Reshaping an antibody Fv against TusC

The target was the sulfur relay protein TusC from Methylomonas koyamae: MKSFLFVMRRPPHSGVGLAESLDALLTAAAFDQRVAVLWLDDGVLQLLAQQQPESLALKDTSAIFTALELYEVTELYLERESLQERGLVPEDLILPVRLVGRREINALIGGFAVAVPD

The starting binder was an antibody Fv, with heavy and light variable domains: VH: QVQLVQSGAEVKKPGASVKVSCKASGYTFDDYEIGWFRQAPGQGLEWIGDIEPYDGYTNYNEIFKGKATMTADTSTNTAYMELSSLRSEDTAVYYCSRGHFSRPEQYWGQGTLVTVSS VL: DIQMTQRPDSLSASVGDRVTMSCKSSQSDPKLLLASRRTTWYQQKPGQPPKLLIYWVSRRASGVPDRFSGSGSGTDFTFTISSLQPEDIATYYCQNDYYNRKTFGQGTKVEIK

Co-folded model of the target and the binder:
Amino acid sequence: MKSFLFVMRRPPHSGVGLAESLDALLTAAAFDQRVAVLWLDDGVLQLLAQQQPESLALKDTSAIFTALELYEVTELYLERESLQERGLVPEDLILPVRLVGRREINALIGGFAVAVPD
Amino acid sequence: QVQLVQSGAEVKKPGASVKVSCKASGYTFDDYEIGWFRQAPGQGLEWIGDIEPYDGYTNYNEIFKGKATMTADTSTNTAYMELSSLRSEDTAVYYCSRGHFSRPEQYWGQGTLVTVSS
Amino acid sequence: DIQMTQRPDSLSASVGDRVTMSCKSSQSDPKLLLASRRTTWYQQKPGQPPKLLIYWVSRRASGVPDRFSGSGSGTDFTFTISSLQPEDIATYYCQNDYYNRKTFGQGTKVEIK
């Protein structure tokens, strides 16, 4: 079993979007791999409700939670300082992340066999 | 080996303050959080807060804001938790623990009994 | 805020028995139900600090015997001791971590008949 960390740095619509990233990580999880996600820098903006299509914010959010639970993808990390620098709080986000201090990010990334950038 | 050694038992009168120490060894103190918990006699565990020693960032349980003050001294690898305006219901065993963002490698201090009585 | 309710408050069983206890989260928000997948189980013996047994619903901590297991979904979580041993006499606590805030259940005390 390999461990994968999906690292989300890019703002919405400038690279791999949240939906595409979720498809990739759920595929890895379906093959019994340990999968985690880290949002930092502008990547935290991917988790804002207003960055999602209206139908996505209402319907696809529930499907995302169901899929993540089914595949046991619960390691959702977000850099605390990336929120603070952008005037955001965790309640602004569409996913329940665990906040990680910036000093600990390199240790987090180093704890996975594969880091997949967006 | 990771160790957390707490200061000894304290007996205080109502209205006084107490400062409990937690000295860490066997790991890099700055790289991990220190959590504080209490357990009143015959009761369950209650989370007080966490501190990140490297920058002093604190995250308090709302019911302990204004009651508890957490600090850390990275030069002595020691975390502190001070309780002010002690009341008899503050009688409890107080624990420190080492926290980690991605894996709960929970190492706990031995506990410090604080007794508040007239 | 999330409350964690454990059942039963106490139980008594014989050595070798299968023991189960439950932990229920008060959270109903679908967004926050995923955070309940971080439910963790501790063992505490009298006069000792808590000891981590199971984290994130079902993952056994290092050095924890195979007889300890966890499961669950949604708001309902179960901790099982497949064959109770004398050294398992303790109080067991579930705990949840929601946006780095920690909430414990009230505990389930396990005794030998």

Binder residues carry H: or L: and are numbered sequentially along each chain, not by an antibody scheme; unprefixed residues belong to the target. Every structure and binding change here was predicted by computation, and none was measured.

The site ran across helices, strands and loops. The heavy chain faced a charged patch of R80, E81, R103 and E104, with H:F101 lying against V100 and L108. The light chain covered the nonpolar F65, L68 and P96 and the polar E69, T74 and E75. R98 lay between the chains.

The first step was L:R37W/L:N100Y. The arginine in CDR-L1 had rested against E69 and T74, while the asparagine in CDR-L3 touched R98 and hydrogen-bonded to the L99 backbone. When binding was examined, the prediction was a loss relative to the starting design. The tryptophan kept only T74, the tyrosine shifted its hydrogen bond to the V97 backbone, and other light-chain bonds to L93, T74 and E69 disappeared. The two bulky rings may have displaced their loops.

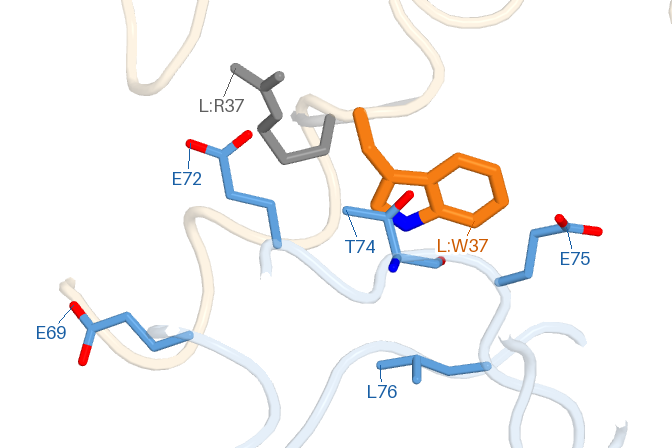
L:R37W near E69, E72 and T74, with the old side chain gray, the new one orange and target residues blue. These views use one predicted model apiece and draw its polar contacts as dashes; the description keeps to bonds found in a majority of the models.

Next came H:D31Y/L:R38T. The aspartate only grazed R103 and E104, whereas the arginine hydrogen-bonded to the backbone of T74 and P96. Given these swaps, the binder was expected to bind far worse. It could not be placed reliably on the target. Threonine was probably too short to bridge those backbone groups, though the tyrosine may also have contributed.

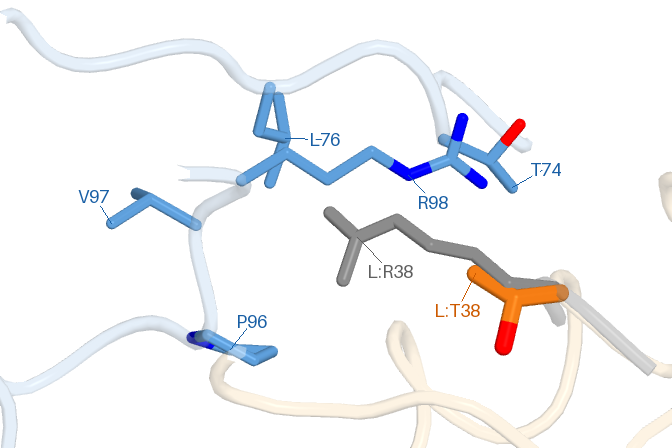
L:R38T with T74, P96 and R98.

L:K31Y replaced a CDR-L1 lysine that lay along F65 and I94 and hydrogen-bonded to the backbone of E91 and L93. What it did to predicted binding was reduce it. Tyrosine kept the nonpolar contacts but neither hydrogen bond, and two neighboring contacts with E69 went too. Lysine's flexible stem and charged tip apparently suited this spot better than a ring.

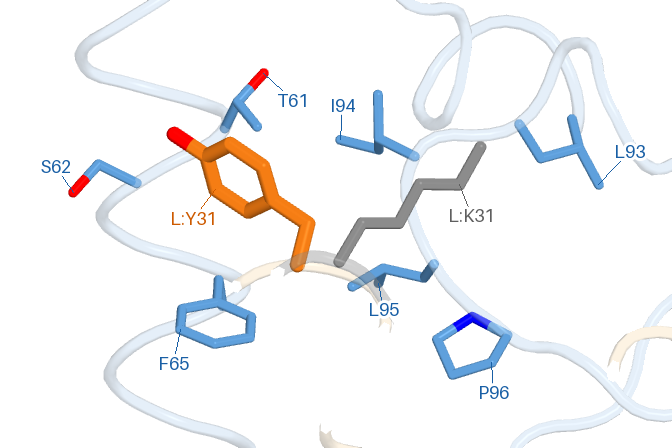
L:K31Y with F65, L93 and I94.

H:S102A/L:K31T changed the same lysine along with a CDR-H3 serine that brushed Y77. The computed result was weaker binding. Threonine touched only F65, alanine found no steady partner, and H:D30 lost its salt bridge to R103. The lysine's lost reach was a plausible cause, although the pair could not separate the effects.

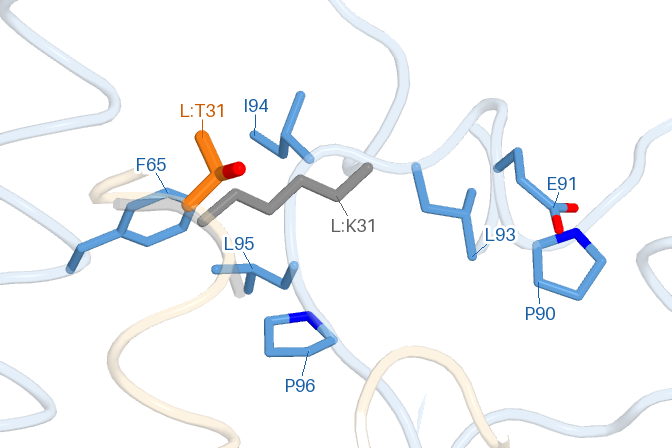
L:K31T with F65, E91, L93 and I94.

H:S102A/L:N100G paired that serine swap with removal of the asparagine side chain beside R98 and L99. What this did, basically, was boost predicted binding, and it became the running best. Alanine now leaned on Y77, and glycine hardly met R98. The neighboring L:Y99 left P90, reached R98 and hydrogen-bonded to the T74 backbone. Glycine may have let CDR-L3 resettle, but neither swap was tested alone.

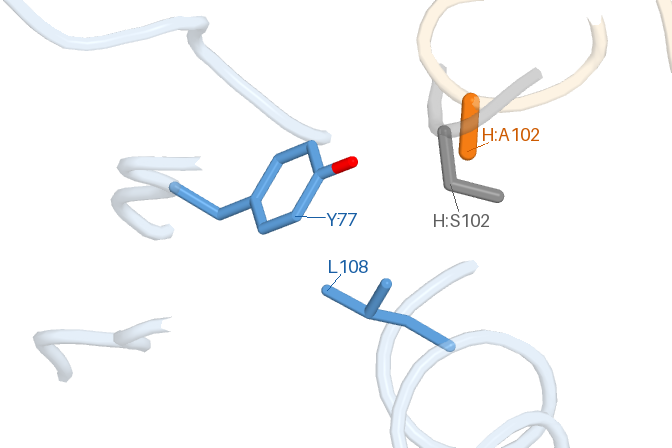
H:S102A with Y77 and L108.

On that background came H:E52Q/H:R103G. The CDR-H2 glutamate formed a salt bridge with R80 but sat close to the like-charged E104; the binder's arginine had no lasting target contact. The modelled result was a gain over the running best, and both swaps were carried forward. Glutamine hydrogen-bonded to R80 and E104, H:Y54 gained bonds to R80 and E81, and the glycine stayed out of contact. A neutral amide plausibly suited a position between opposite charges, though the glycine could have helped indirectly.

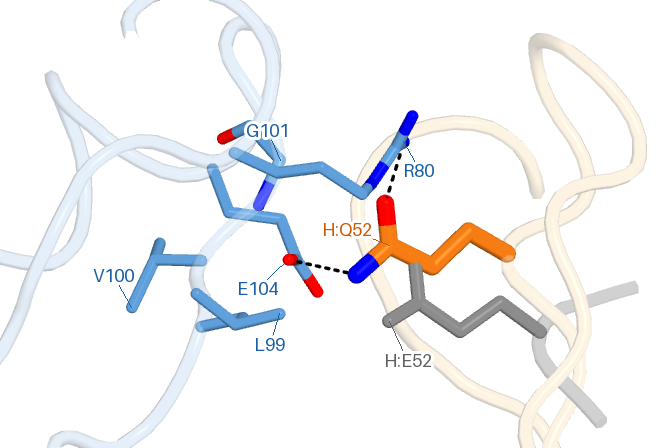
H:E52Q with R80 and E104.

H:D55Y replaced another CDR-H2 acid, this one paired with R80 and close to E81. With it, the binder was predicted to bind far worse, and no trustworthy arrangement of the complex emerged. Despite the nearby negative charge, a compact carboxylate seemed to fit against R80 in a way that a large neutral ring could not.

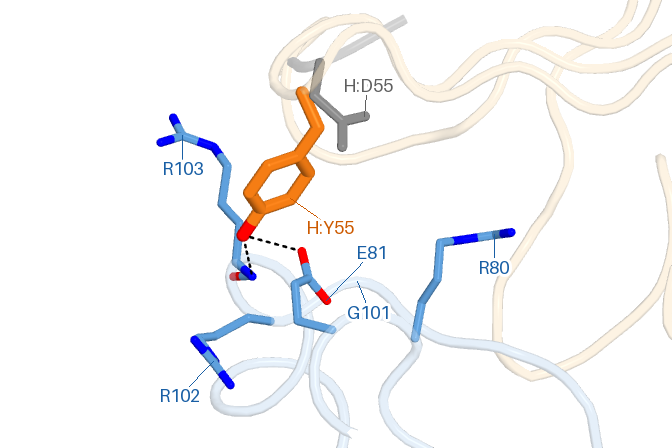
H:D55Y with R80, E81 and R103.

The following step was H:Y54N/L:K31G. The tyrosine hydrogen-bonded to R80, E81 and the R102 backbone while lying against G101 and R103; the lysine by now touched only F65. The effect on computed binding was to reduce it sharply. Asparagine retained just R103, and glycine merely skimmed F65 and P96. Shortening both side chains probably loosened both ends of the interface.

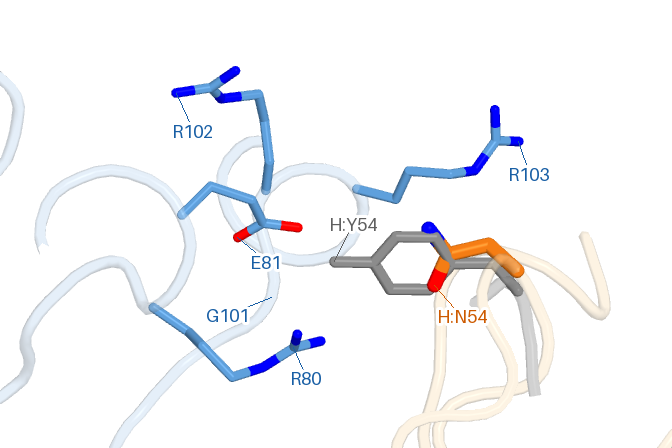
H:Y54N with R80, E81, G101, R102 and R103.

L:P30L changed a CDR-L1 proline that sat against F65. The calculation gave essentially unaltered binding, so the running best stood. Leucine kept F65 and added S62, and L:R38 gained hydrogen bonds to T74. Either nonpolar residue seemed adequate here, and the extra contacts brought no evident benefit.

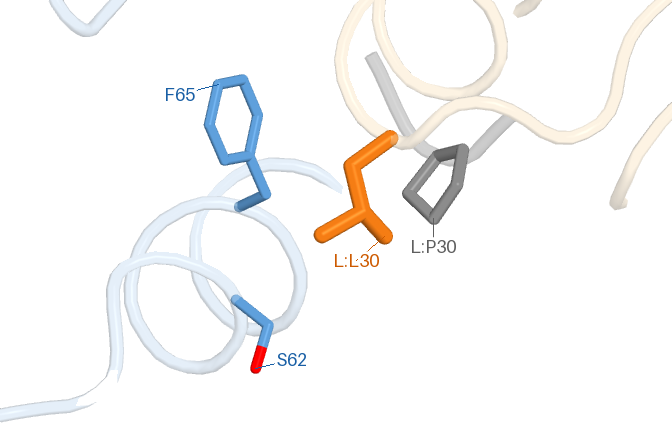
L:P30L with S62 and F65.

H:D31N/H:D55E altered two aspartates, the first now salt-bridged to R103 and the second to R80. Together they greatly reduced predicted binding, leaving no dependable model of the complex. Glutamate preserved the charge at H:55, so its extra length may have mattered, but neutralizing H:D31 could equally have been responsible.

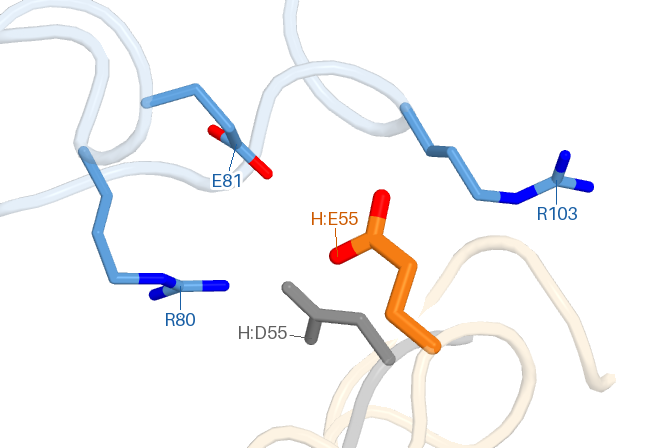
H:D55E with R80, E81 and R103.

L:R37M returned to the CDR-L1 arginine, which in the running best touched T74 and formed a salt bridge with E72. The predicted result was a loss. Methionine kept only T74, and L:Y99 lost its bond to the T74 backbone. Like tryptophan earlier, it offered no charge to the nearby glutamates, which suggested that this position needed a cation as well as length.

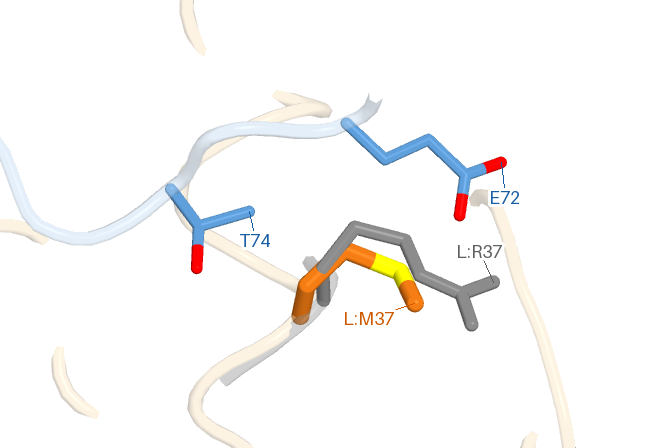
L:R37M with E72 and T74.

L:Y99L replaced the tyrosine that hydrogen-bonded to the T74 backbone and covered P96, V97 and R98. With this swap the binder was expected to bind about the same, and the tyrosine stayed. Leucine held on to P96 and V97, while L:D97 gained a salt bridge to R98. Nonpolar coverage, perhaps helped by that ion pair, apparently sufficed without the hydroxyl.

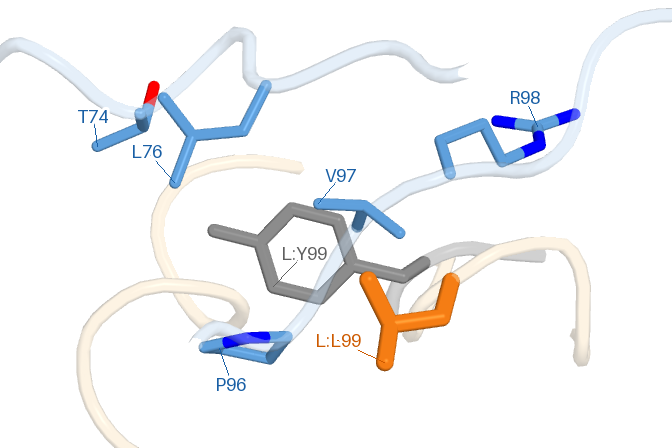
L:Y99L with T74, P96, V97 and R98.

H:D30E/H:D55I lengthened an aspartate paired with R103 and made the one paired with R80 nonpolar. This cut predicted binding severely, and the binder had no well-defined placement. H:D30E was never tested alone, but all three variants lacking H:D55 had behaved this way, which pointed to a need for both its charge and its size.

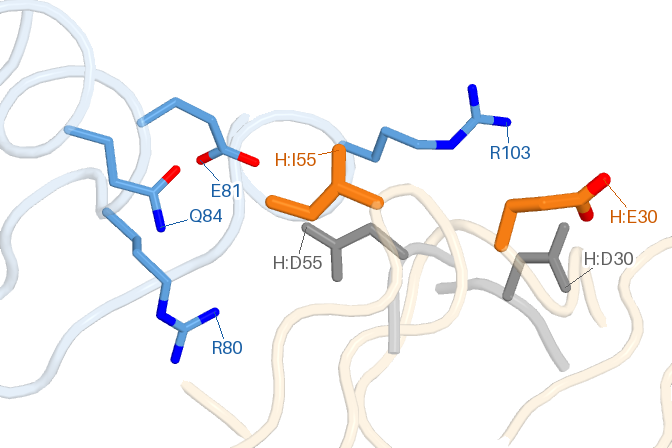
H:D55I/H:D30E with R80, E81, Q84 and R103.

L:K102Y removed a CDR-L3 lysine that sat near the likewise positive R98. The computation gave tighter binding, making this the running best. Tyrosine scarcely touched R98, so relief of repulsion was a likelier explanation than new packing. Elsewhere L:P30 reached S62, L:K31 reached P96 and L:R38 regained its bond to the T74 backbone, while H:Q52 lost its bond to R80.

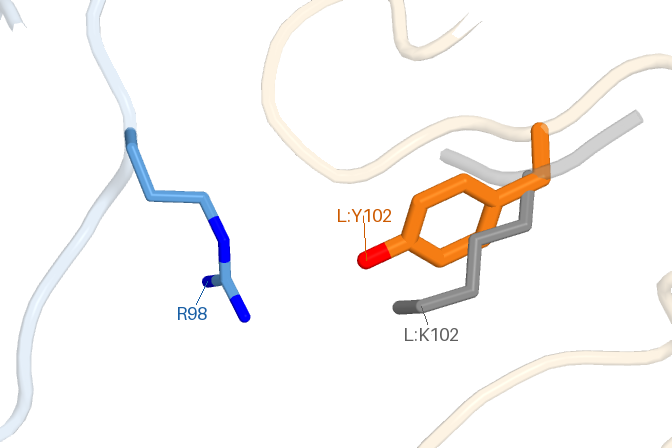
L:K102Y with R98.

H:E33A/H:A102S changed a CDR-H1 glutamate salt-bridged to R98 and an alanine whose backbone hydrogen-bonded to R34. The pair basically left predicted binding as it was, and was not kept. The new alanine only brushed E104, and serine preserved the backbone bond, as either side chain could. The contacts did not explain why losing the salt bridge cost nothing apparent.

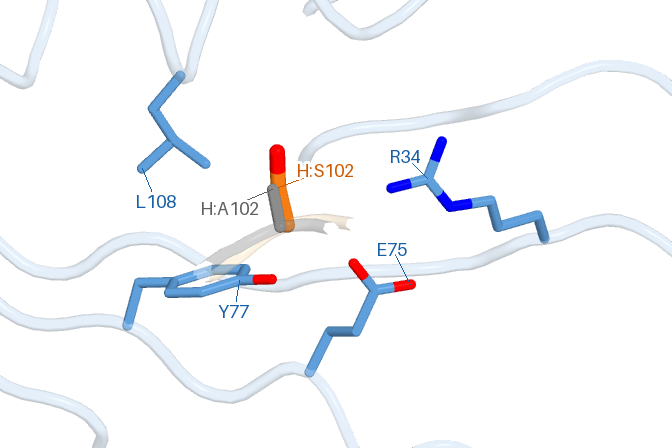
H:A102S with R34, Y77 and L108.

L:Y99Q revisited the tyrosine, which now spanned T74, L76, P96, V97 and R98. The modelled outcome was a loss relative to the running best. Glutamine made only glancing contact with P96 and V97, and several contacts elsewhere slipped, although L:R59 gained a salt bridge to E75. Since leucine had been tolerated in an earlier background, the position probably needed hydrophobic bulk.

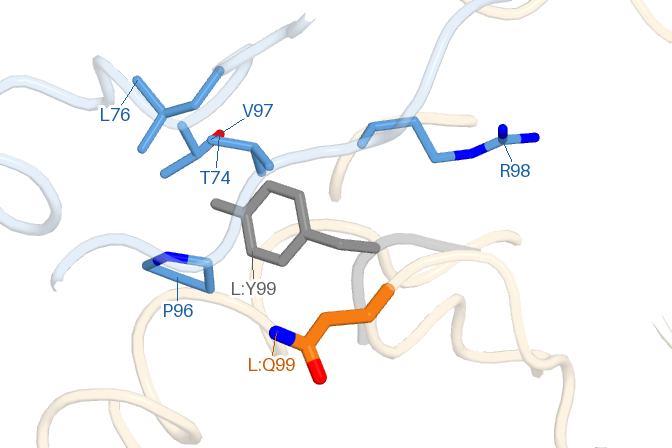
L:Y99Q with T74, L76, P96, V97 and R98.

The best design overall carried H:E52Q/H:S102A/H:R103G/L:N100G/L:K102Y. It was predicted to bind far better than the start, with a confidently modelled interface.

Its sequence was: VH: QVQLVQSGAEVKKPGASVKVSCKASGYTFDDYEIGWFRQAPGQGLEWIGDIQPYDGYTNYNEIFKGKATMTADTSTNTAYMELSSLRSEDTAVYYCSRGHFAGPEQYWGQGTLVTVSS VL: DIQMTQRPDSLSASVGDRVTMSCKSSQSDPKLLLASRRTTWYQQKPGQPPKLLIYWVSRRASGVPDRFSGSGSGTDFTFTISSLQPEDIATYYCQNDYYGRYTFGQGTKVEIK

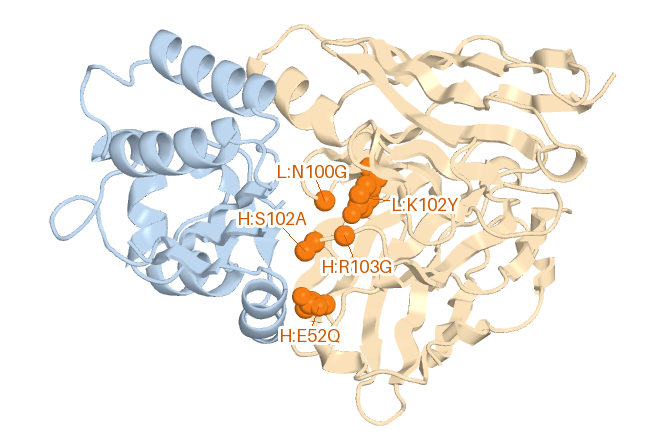
The whole final complex, with the target pale blue, the binder pale orange and side chains that differ from the start as orange spheres.

On the heavy chain, the predictions favored a short acid at H:55 against R80 and a tyrosine at H:54 reaching R80, E81 and R103. A neutral amide at H:52 beside E104 and aspartates at H:30 and H:31 facing R103 were also favored, although these and H:54 were only changed in pairs. H:F101 covered Y77, V100 and L108 but was never varied.

On the light chain, they favored long cations in CDR-L1: lysine at L:31 along F65, arginine at L:37 by E69 and E72, and probably arginine at L:38 for the T74 backbone. L:99 did best with a sizeable hydrophobic side chain over P96 and V97, with glycine beside it at L:100. The things to avoid were a positive charge at L:102 next to R98, a polar amide at L:99, neutral replacements for the CDR-L1 cations, and any of the tested departures from H:D55.